# Mutating a nanobody against a bacterial HTH cro/C1-type domain-containing protein

Target, an HTH cro/C1-type domain-containing protein: MVKPTRVTNDIRTLRFRHGEMTQAELAQRLGVTRQTVIAIEQGRYSPSLEMAFQIARVFGVPLDEVFQYPHEEVSAS

Starting nanobody, numbered sequentially along the chain: QVKLEESGGGLVQAGGSLRLSCAASGSTSIIRTMGWFRQAPGKEREFVADIIRRRGSTYYADSVKGRFTIYRDNYKNTVYLQMNSLKPEDTAVYYCNAITPNGAAEYWGQGTQVTVSS

This is the structural model for those sequences.
Amino acid sequence: MVKPTRVTNDIRTLRFRHGEMTQAELAQRLGVTRQTVIAIEQGRYSPSLEMAFQIARVFGVPLDEVFQYPHEEVSAS
Amino acid sequence: QVKLEESGGGLVQAGGSLRLSCAASGSTSIIRTMGWFRQAPGKEREFVADIIRRRGSTYYADSVKGRFTIYRDNYKNTVYLQMNSLKPEDTAVYYCNAITPNGAAEYWGQGTQVTVSS
Repeated sequence: MVKPTRVTNDIRTLRFRHGEMTQAELAQRLGVTRQTVIAIEQGRYSPSLEMAFQIARVFGVPLDEVFQYPHEEVSAS
Repeated sequence: QVKLEESGGGLVQAGGSLRLSCAASGSTSIIRTMGWFRQAPGKEREFVADIIRRRGSTYYADSVKGRFTIYRDNYKNTVYLQMNSLKPEDTAVYYCNAITPNGAAEYWGQGTQVTVSS
């Protein structure tokens, strides 16, 4: 059981940029369940640091383009 | 709820330019990313460009790089797509899209037709 996180993410944006990659496809690439990807995307599950880097590697972007902590995020949105 | 309204489509000759606009209204503070997709008849919808609100970073499909520019108004929840050097293969219905943080929701406009004649 994990608690919700204040970390935000752009995973849906990145999936859409990459041929509208599905959550199932992302899960397959990461070796996790689709439910795990859904939970990460929704902020209900905080991934390990290693998982976070693996997600960034799937999309070929720096980690901070996938996940952000909201100080700056709140003021920008 | 967020509503998206596209405008600026039309008929233009090859080599011409158009500027599309997408105005967001409603609970717009929740929008993370705004962008454009397009769908030609008989083809799958494809990504064109987007802009991430917080960082202002932009991203383009290879087919439009160097010809299209996405940007936004600082105070308005409006995103623009400047389309230069248009080709007949750019003919499509262009859809505005908005994505909230953490993938909670996505919103689509009704589309605006762009037709590029040779």

All structures and binding outcomes here were predicted by computer, not measured.

## D50Y

The first candidate mutated Asp50 in the nanobody's CDR2, which lay against the target's Arg17 and formed a salt bridge with it. It came out behind in the prediction, and the starting sequence remained the template, the best design so far. No reliable binding pose emerged. Tyrosine probably cost the charge pairing while adding bulk.

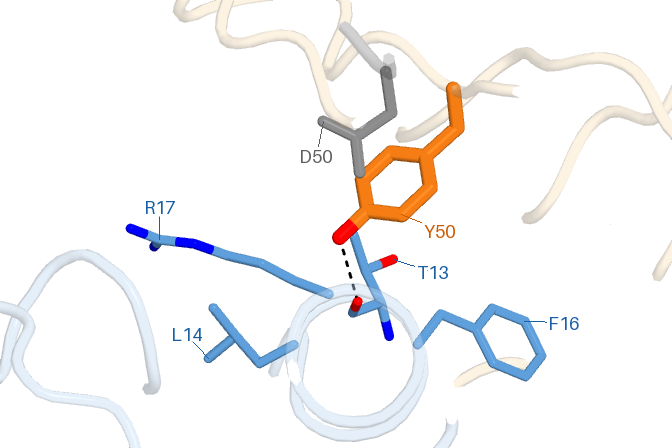
D50Y near the target's Phe16 and Arg17, with the old side chain in gray, the new one in orange and target residues in blue. Throughout, dashed lines are the polar contacts of just the one model drawn; the text counts only contacts that most of the models share.

## R32W, T33A, I52T and Y59F

In CDR1, Arg32 formed salt bridges with the target's Asp10 and Glu73 and hydrogen-bonded to Gln68, while Thr33 hydrogen-bonded to Thr13. In CDR2, Ile52 grazed the target's Asp10 and Arg17, and Tyr59 rested on Arg17. The prediction put this candidate behind, so it was dropped. The model could not place it with confidence. Lost polar bonds may explain that, but no single mutation could be blamed.

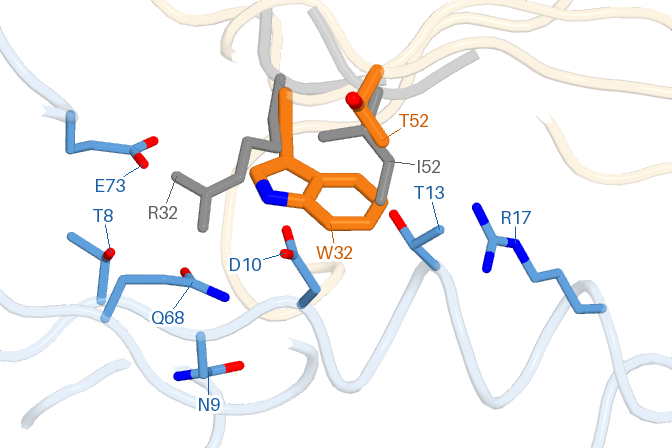
R32W and I52T overlaid on the template's pose, near the target's Asp10, Arg17, Gln68 and Glu73.

## I30S, Y59H and I99M

Ile30 in CDR1 had no lasting target contact, Tyr59 lay against the target's Arg17, and Ile99 in CDR3 against Arg12 and Phe16. This candidate came out ahead in the prediction and became the template.

His59 stayed against Arg17 and added hydrogen bonds to it and to the target's Glu65. Met99 settled on Thr13 and Phe16, while Ser30 made no steady contact. The nanobody's Thr33 lost its hydrogen bond, and its Phe37 lost contact with the target's Glu20. Histidine's polar ring and methionine's flexibility may both have helped, but neither was tested alone.

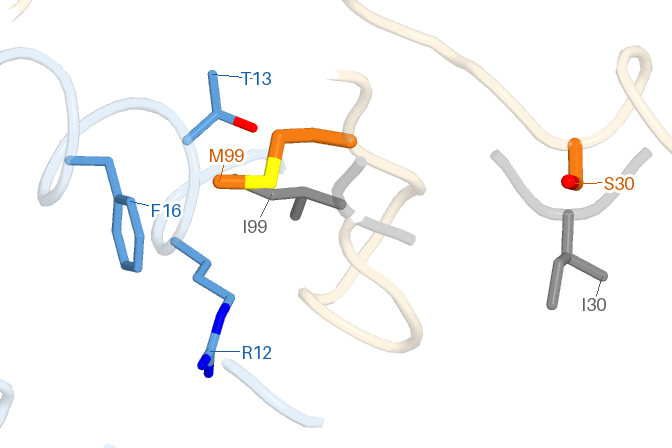
I99M and I30S, with the target's Arg12, Thr13 and Phe16.

## R54G, T100S, A105G and E106D

Arg54 in CDR2 only brushed the target's His71. In CDR3, Thr100 and Ala105 had no steady partners, whereas Glu106 formed a salt bridge with the target's Arg12 and touched Phe16. Together, the mutations moved the candidate ahead in the prediction, and all were carried forward.

Asp106 kept the salt bridge and lay against Arg12 instead of Phe16, and Met99 now touched Arg12 too. The other new residues made no steady contacts. A snugger fit around Arg12 was a possible reason, though the credit could not be divided.

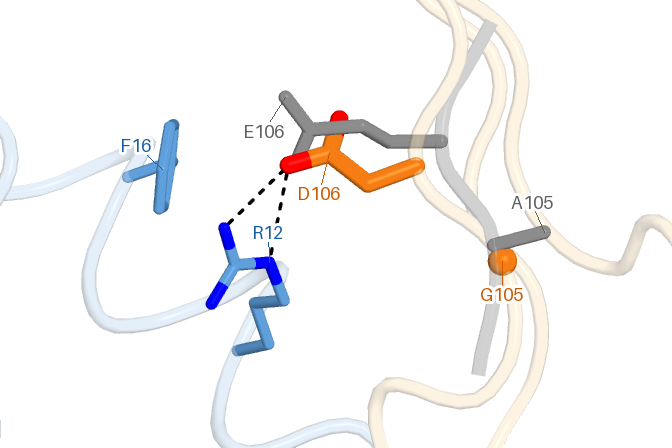
E106D and A105G, with the target's Arg12 and Phe16.

## I52N

By now, Ile52 in CDR2 had no persistent contact with the target. With asparagine there, the candidate came out ahead in the prediction and took over as the template. Asn52 found no partner either, and the nanobody's Arg32 stopped packing against the target's Asp10, though their salt bridge survived. The contacts did not explain the gain.

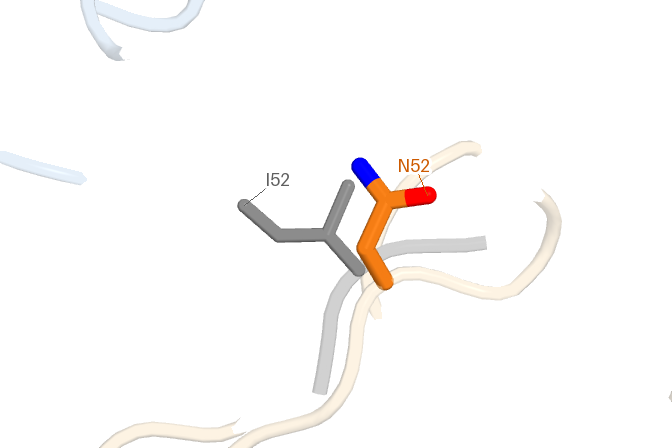
I52N, with no target residue close enough to be drawn.

## N102D

Asn102 in CDR3 nestled against the target's Thr8 and Gln42 and hydrogen-bonded to both the backbone and side chain of Asn9. Aspartate left the candidate far behind in the prediction, and it was discarded. No dependable pose was found. Aspartate has nearly the same shape, so the likely problem was its negative charge or the loss of the amide's hydrogen-bond donor.

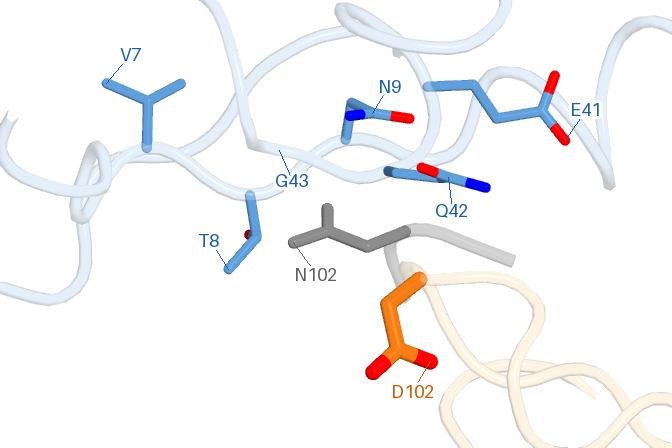
N102D overlaid on the template's pose, near the target's Thr8, Asn9, Glu41 and Gln42.

## N102S

The next candidate replaced the same asparagine, partner of the target's Thr8, Asn9 and Gln42, with serine. It finished far behind in the prediction, and Asn102 stayed. Ser102 preserved the bonds to Asn9's backbone but lost the bond to its side chain and the packing against Thr8 and Gln42. Together with the aspartate result, this suggested that the site needed both asparagine's reach and its amide chemistry.

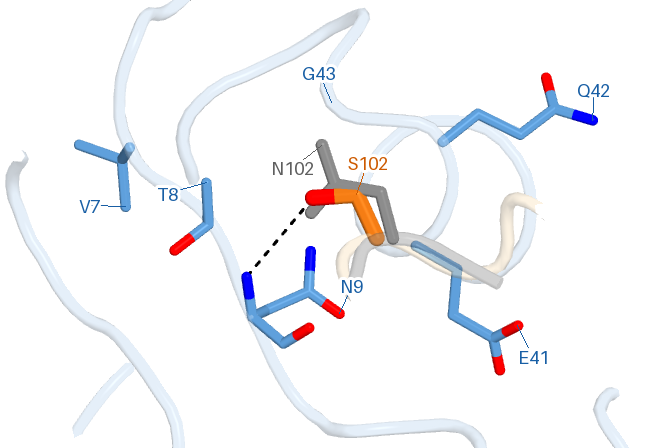
N102S beside the target's Thr8, Asn9 and Gln42.

## M99F

Met99 in CDR3, which lay against the target's Arg12 and Phe16, became phenylalanine. In the prediction this candidate fell far behind, leaving the template unchanged.

Phe99 touched Arg12 but not Phe16. The nanobody's Asn102 lost its backbone-to-backbone bond with the target's Asn9, and His59 lost its bond to Glu65. New contacts, from Asn97 to the target's Arg12 and from Asn102 to Val7 and Gly43, did not compensate. The rigid ring probably nudged the loop out of position.

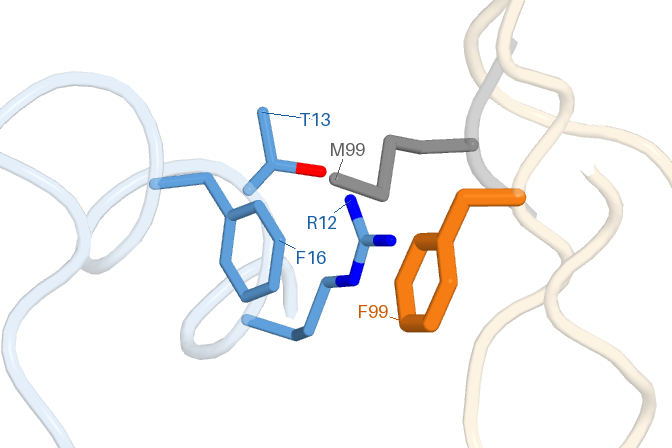
M99F beside the target's Arg12, Thr13 and Phe16.

## M99Y

Tyrosine was then tried in place of Met99, against the target's Arg12 and Phe16. The candidate came out far behind in the prediction and was set aside. Tyr99 also missed Phe16, Asn102 shifted in the same way, and His59 again lost Glu65. The nanobody's Asp106 also stopped packing against Arg12. The repeated pattern pointed to aromatic bulk as the difficulty.

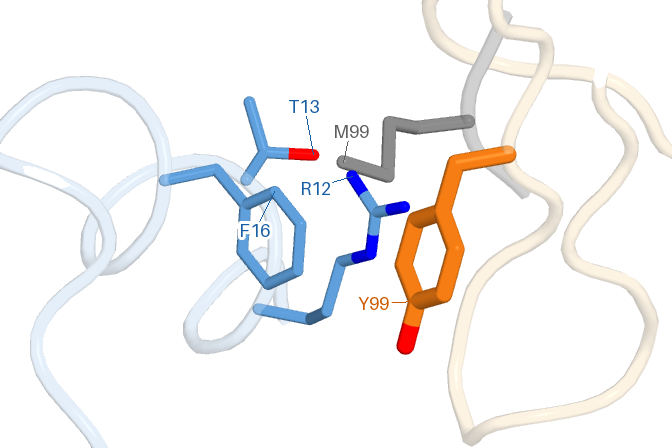
M99Y beside the target's Arg12, Thr13 and Phe16.

## R32S, N102W and D106E

In the template, Arg32 paired with the target's Asp10 and hydrogen-bonded to Thr8 and Gln68. Asn102 held the target's Asn9, and Asp106 paired with Arg12. Mutating all three put the candidate far behind in the prediction, and none was kept. Its pose was unresolved. Bulky tryptophan at the sensitive position 102 was a plausible culprit, but so was losing Arg32.

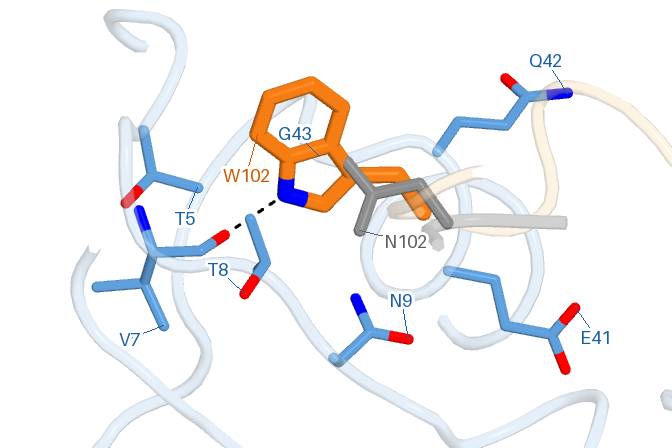
N102W near the target's Thr8, Asn9 and Gln42.

## H59Y, P101R and D106E

His59 hydrogen-bonded to the target's Arg17 and Glu65, Pro101 in CDR3 touched Thr8, and Asp106 formed a salt bridge with Arg12. This candidate came out about level in the prediction, so the template stood.

Tyr59 gave up the hydrogen bonds but packed against the target's Arg17, Val61 and Glu65. Arg101 bonded to Thr8 and Gln68, while the nanobody's Arg32 lost its bond to Thr8. Glu106 kept the salt bridge and touched Phe16. Gains and losses may have cancelled.

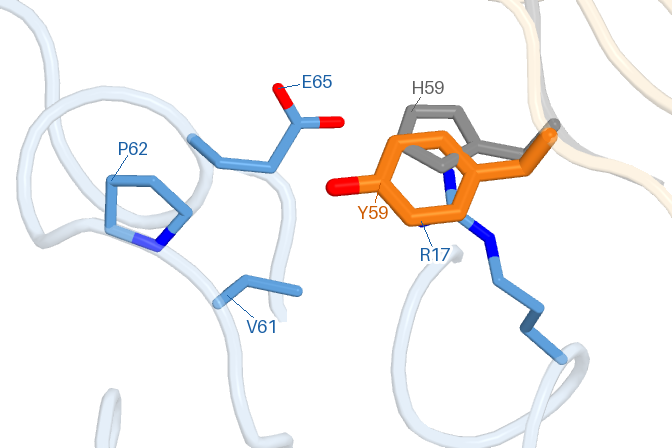
H59Y beside the target's Arg17, Val61 and Glu65.

## R32W, D50H and N102Q

These mutations replaced Arg32 and Asp50, the salt-bridge partners of the target's Asp10 and Arg17, along with Asn102, which bonded to Asn9. The prediction placed the candidate far behind, and it went no further. It had no trustworthy pose. Glutamine retained an amide on a longer arm, but its effect could not be separated from the loss of the charge pairs.

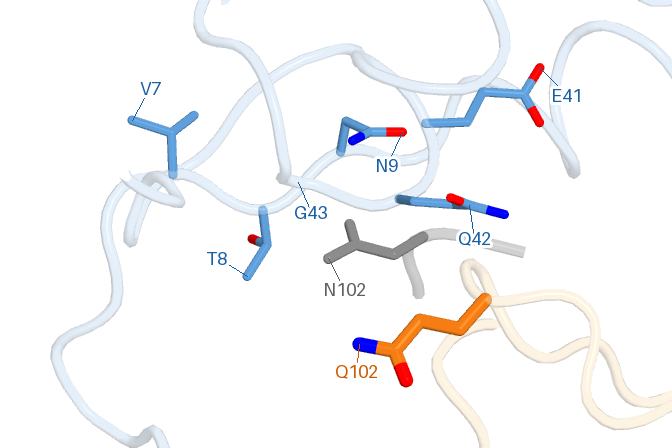
N102Q near the target's Thr8, Asn9 and Gln42.

## G103N

Gly103 in CDR3 only skimmed the target's Arg12 and Glu41. With asparagine there, the candidate ran roughly even with the template in the prediction and was not adopted. Asn103 leaned on Arg12 and hydrogen-bonded to Glu41, but the nanobody's His59 lost its bond to the target's Glu65. There seemed to be room for a side chain, with no net benefit.

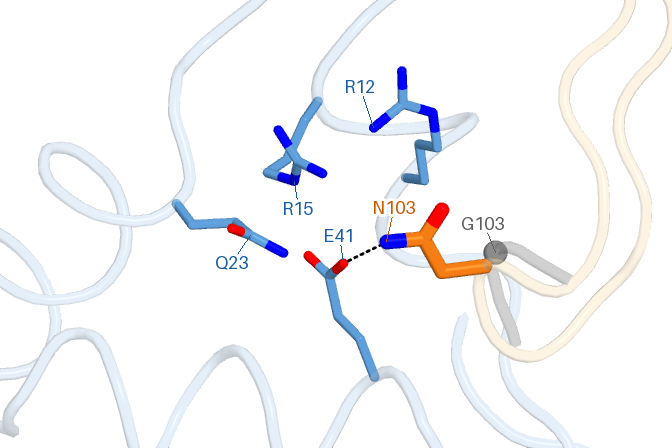
G103N beside the target's Arg12 and Glu41.

## R32N, M99S, G103A and D106K

Arg32 bound the target's Thr8, Asp10 and Gln68. Met99, Gly103 and Asp106 surrounded the target's Arg12, with Met99 also touching Phe16. Far behind in the prediction, this candidate was rejected. The model settled on no convincing pose. Lysine may have been repelled by Arg12, and serine offered little packing surface, but the causes could not be disentangled.

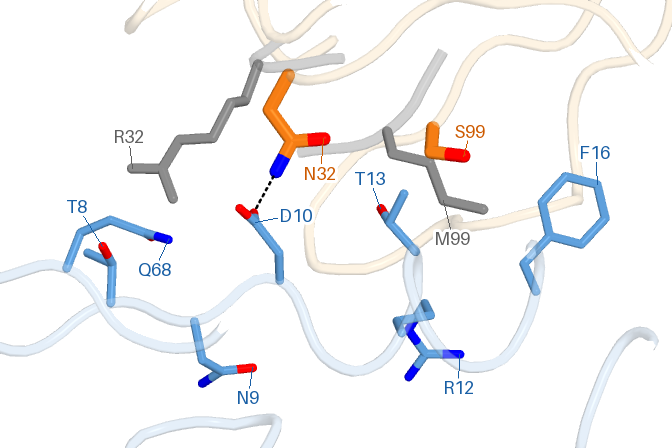
R32N and M99S, with the target's Asp10, Arg12, Phe16 and Gln68.

## R32H

Here Arg32 alone was mutated, the residue that paired with the target's Asp10 and bonded to Thr8 and Gln68. The candidate came out behind in the prediction, and arginine was retained. His32 touched and hydrogen-bonded to Asp10, but the salt bridge and the other bonds disappeared. Shorter and mostly uncharged, histidine probably could not match arginine's reach or electrostatic attraction.

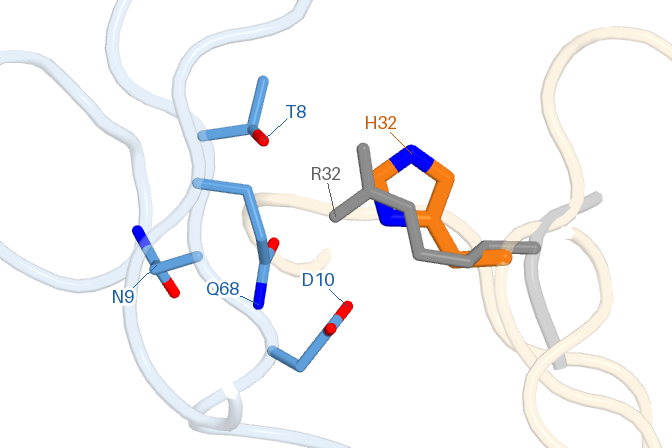
R32H beside the target's Thr8, Asp10 and Gln68.

## R32P, N102L and D106P

Arg32, Asn102 and Asp106, which held the target's Asp10, Asn9 and Arg12 respectively, all became nonpolar residues. The candidate landed far behind in the prediction and did not replace the template.

The pose shifted. Pro32 had no steady contact, Leu102 merely grazed the target's Glu41, and Pro106 rested on Phe16. New backbone bonds from the nanobody's Ser100 and Gly103 to Arg12 apparently could not replace the lost polar anchors.

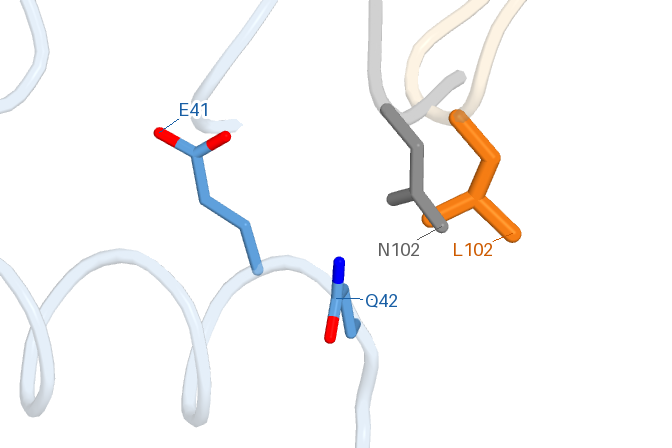
N102L, with the template overlaid on the new pose, near the target's Glu41 and Gln42.

## The resulting design

The best design was the template established by I52N: QVKLEESGGGLVQAGGSLRLSCAASGSTSSIRTMGWFRQAPGKEREFVADINRGRGSTHYADSVKGRFTIYRDNYKNTVYLQMNSLKPEDTAVYYCNAMSPNGAGDYWGQGTQVTVSS

It carried I30S, I52N, R54G, Y59H, I99M, T100S, A105G and E106D. It came out far ahead of the starting nanobody in the prediction, although its modelled interface was only moderately confident.

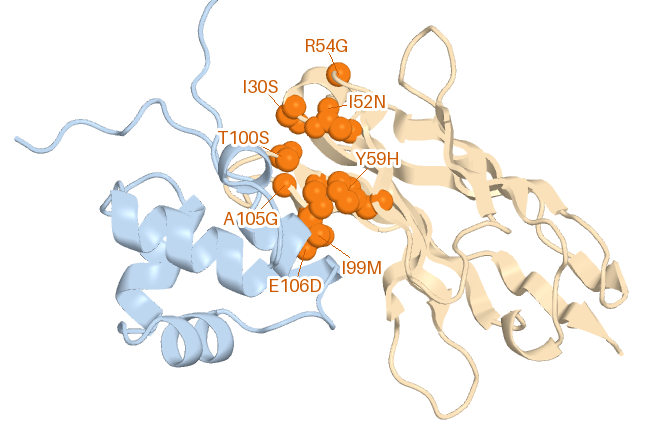
The final complex, with the target in pale blue, the nanobody in pale orange and side chains that differ from the start as orange spheres.

## What this target wants from a binder

The predictions favored asparagine at nanobody position 102, bonded to the target's Asn9, and flexible methionine at 99, against Arg12 and Phe16. Aspartate or serine at 102, or phenylalanine or tyrosine at 99, each caused a large predicted setback on its own.

They also favored complementary charges: arginine at 32 for the target's Asp10, aspartate at 50 for Arg17, and an acid at 106 for Arg12. Every candidate that removed one of these charges fell behind, although position 106 was never tested alone. In the framework, Arg45 paired with the target's Glu20, Phe47 lay against Arg17, and Phe37 and Trp108 against Phe16, but none was varied.

There seemed to be more latitude at 103, which accepted asparagine, and at 59 and 101, where tyrosine and arginine were tolerated together alongside Glu106. Asn52 was favored without an evident contact. Overall, the predictions favored preserving the polar anchors and keeping aromatic bulk out of position 99 over simply adding contacts.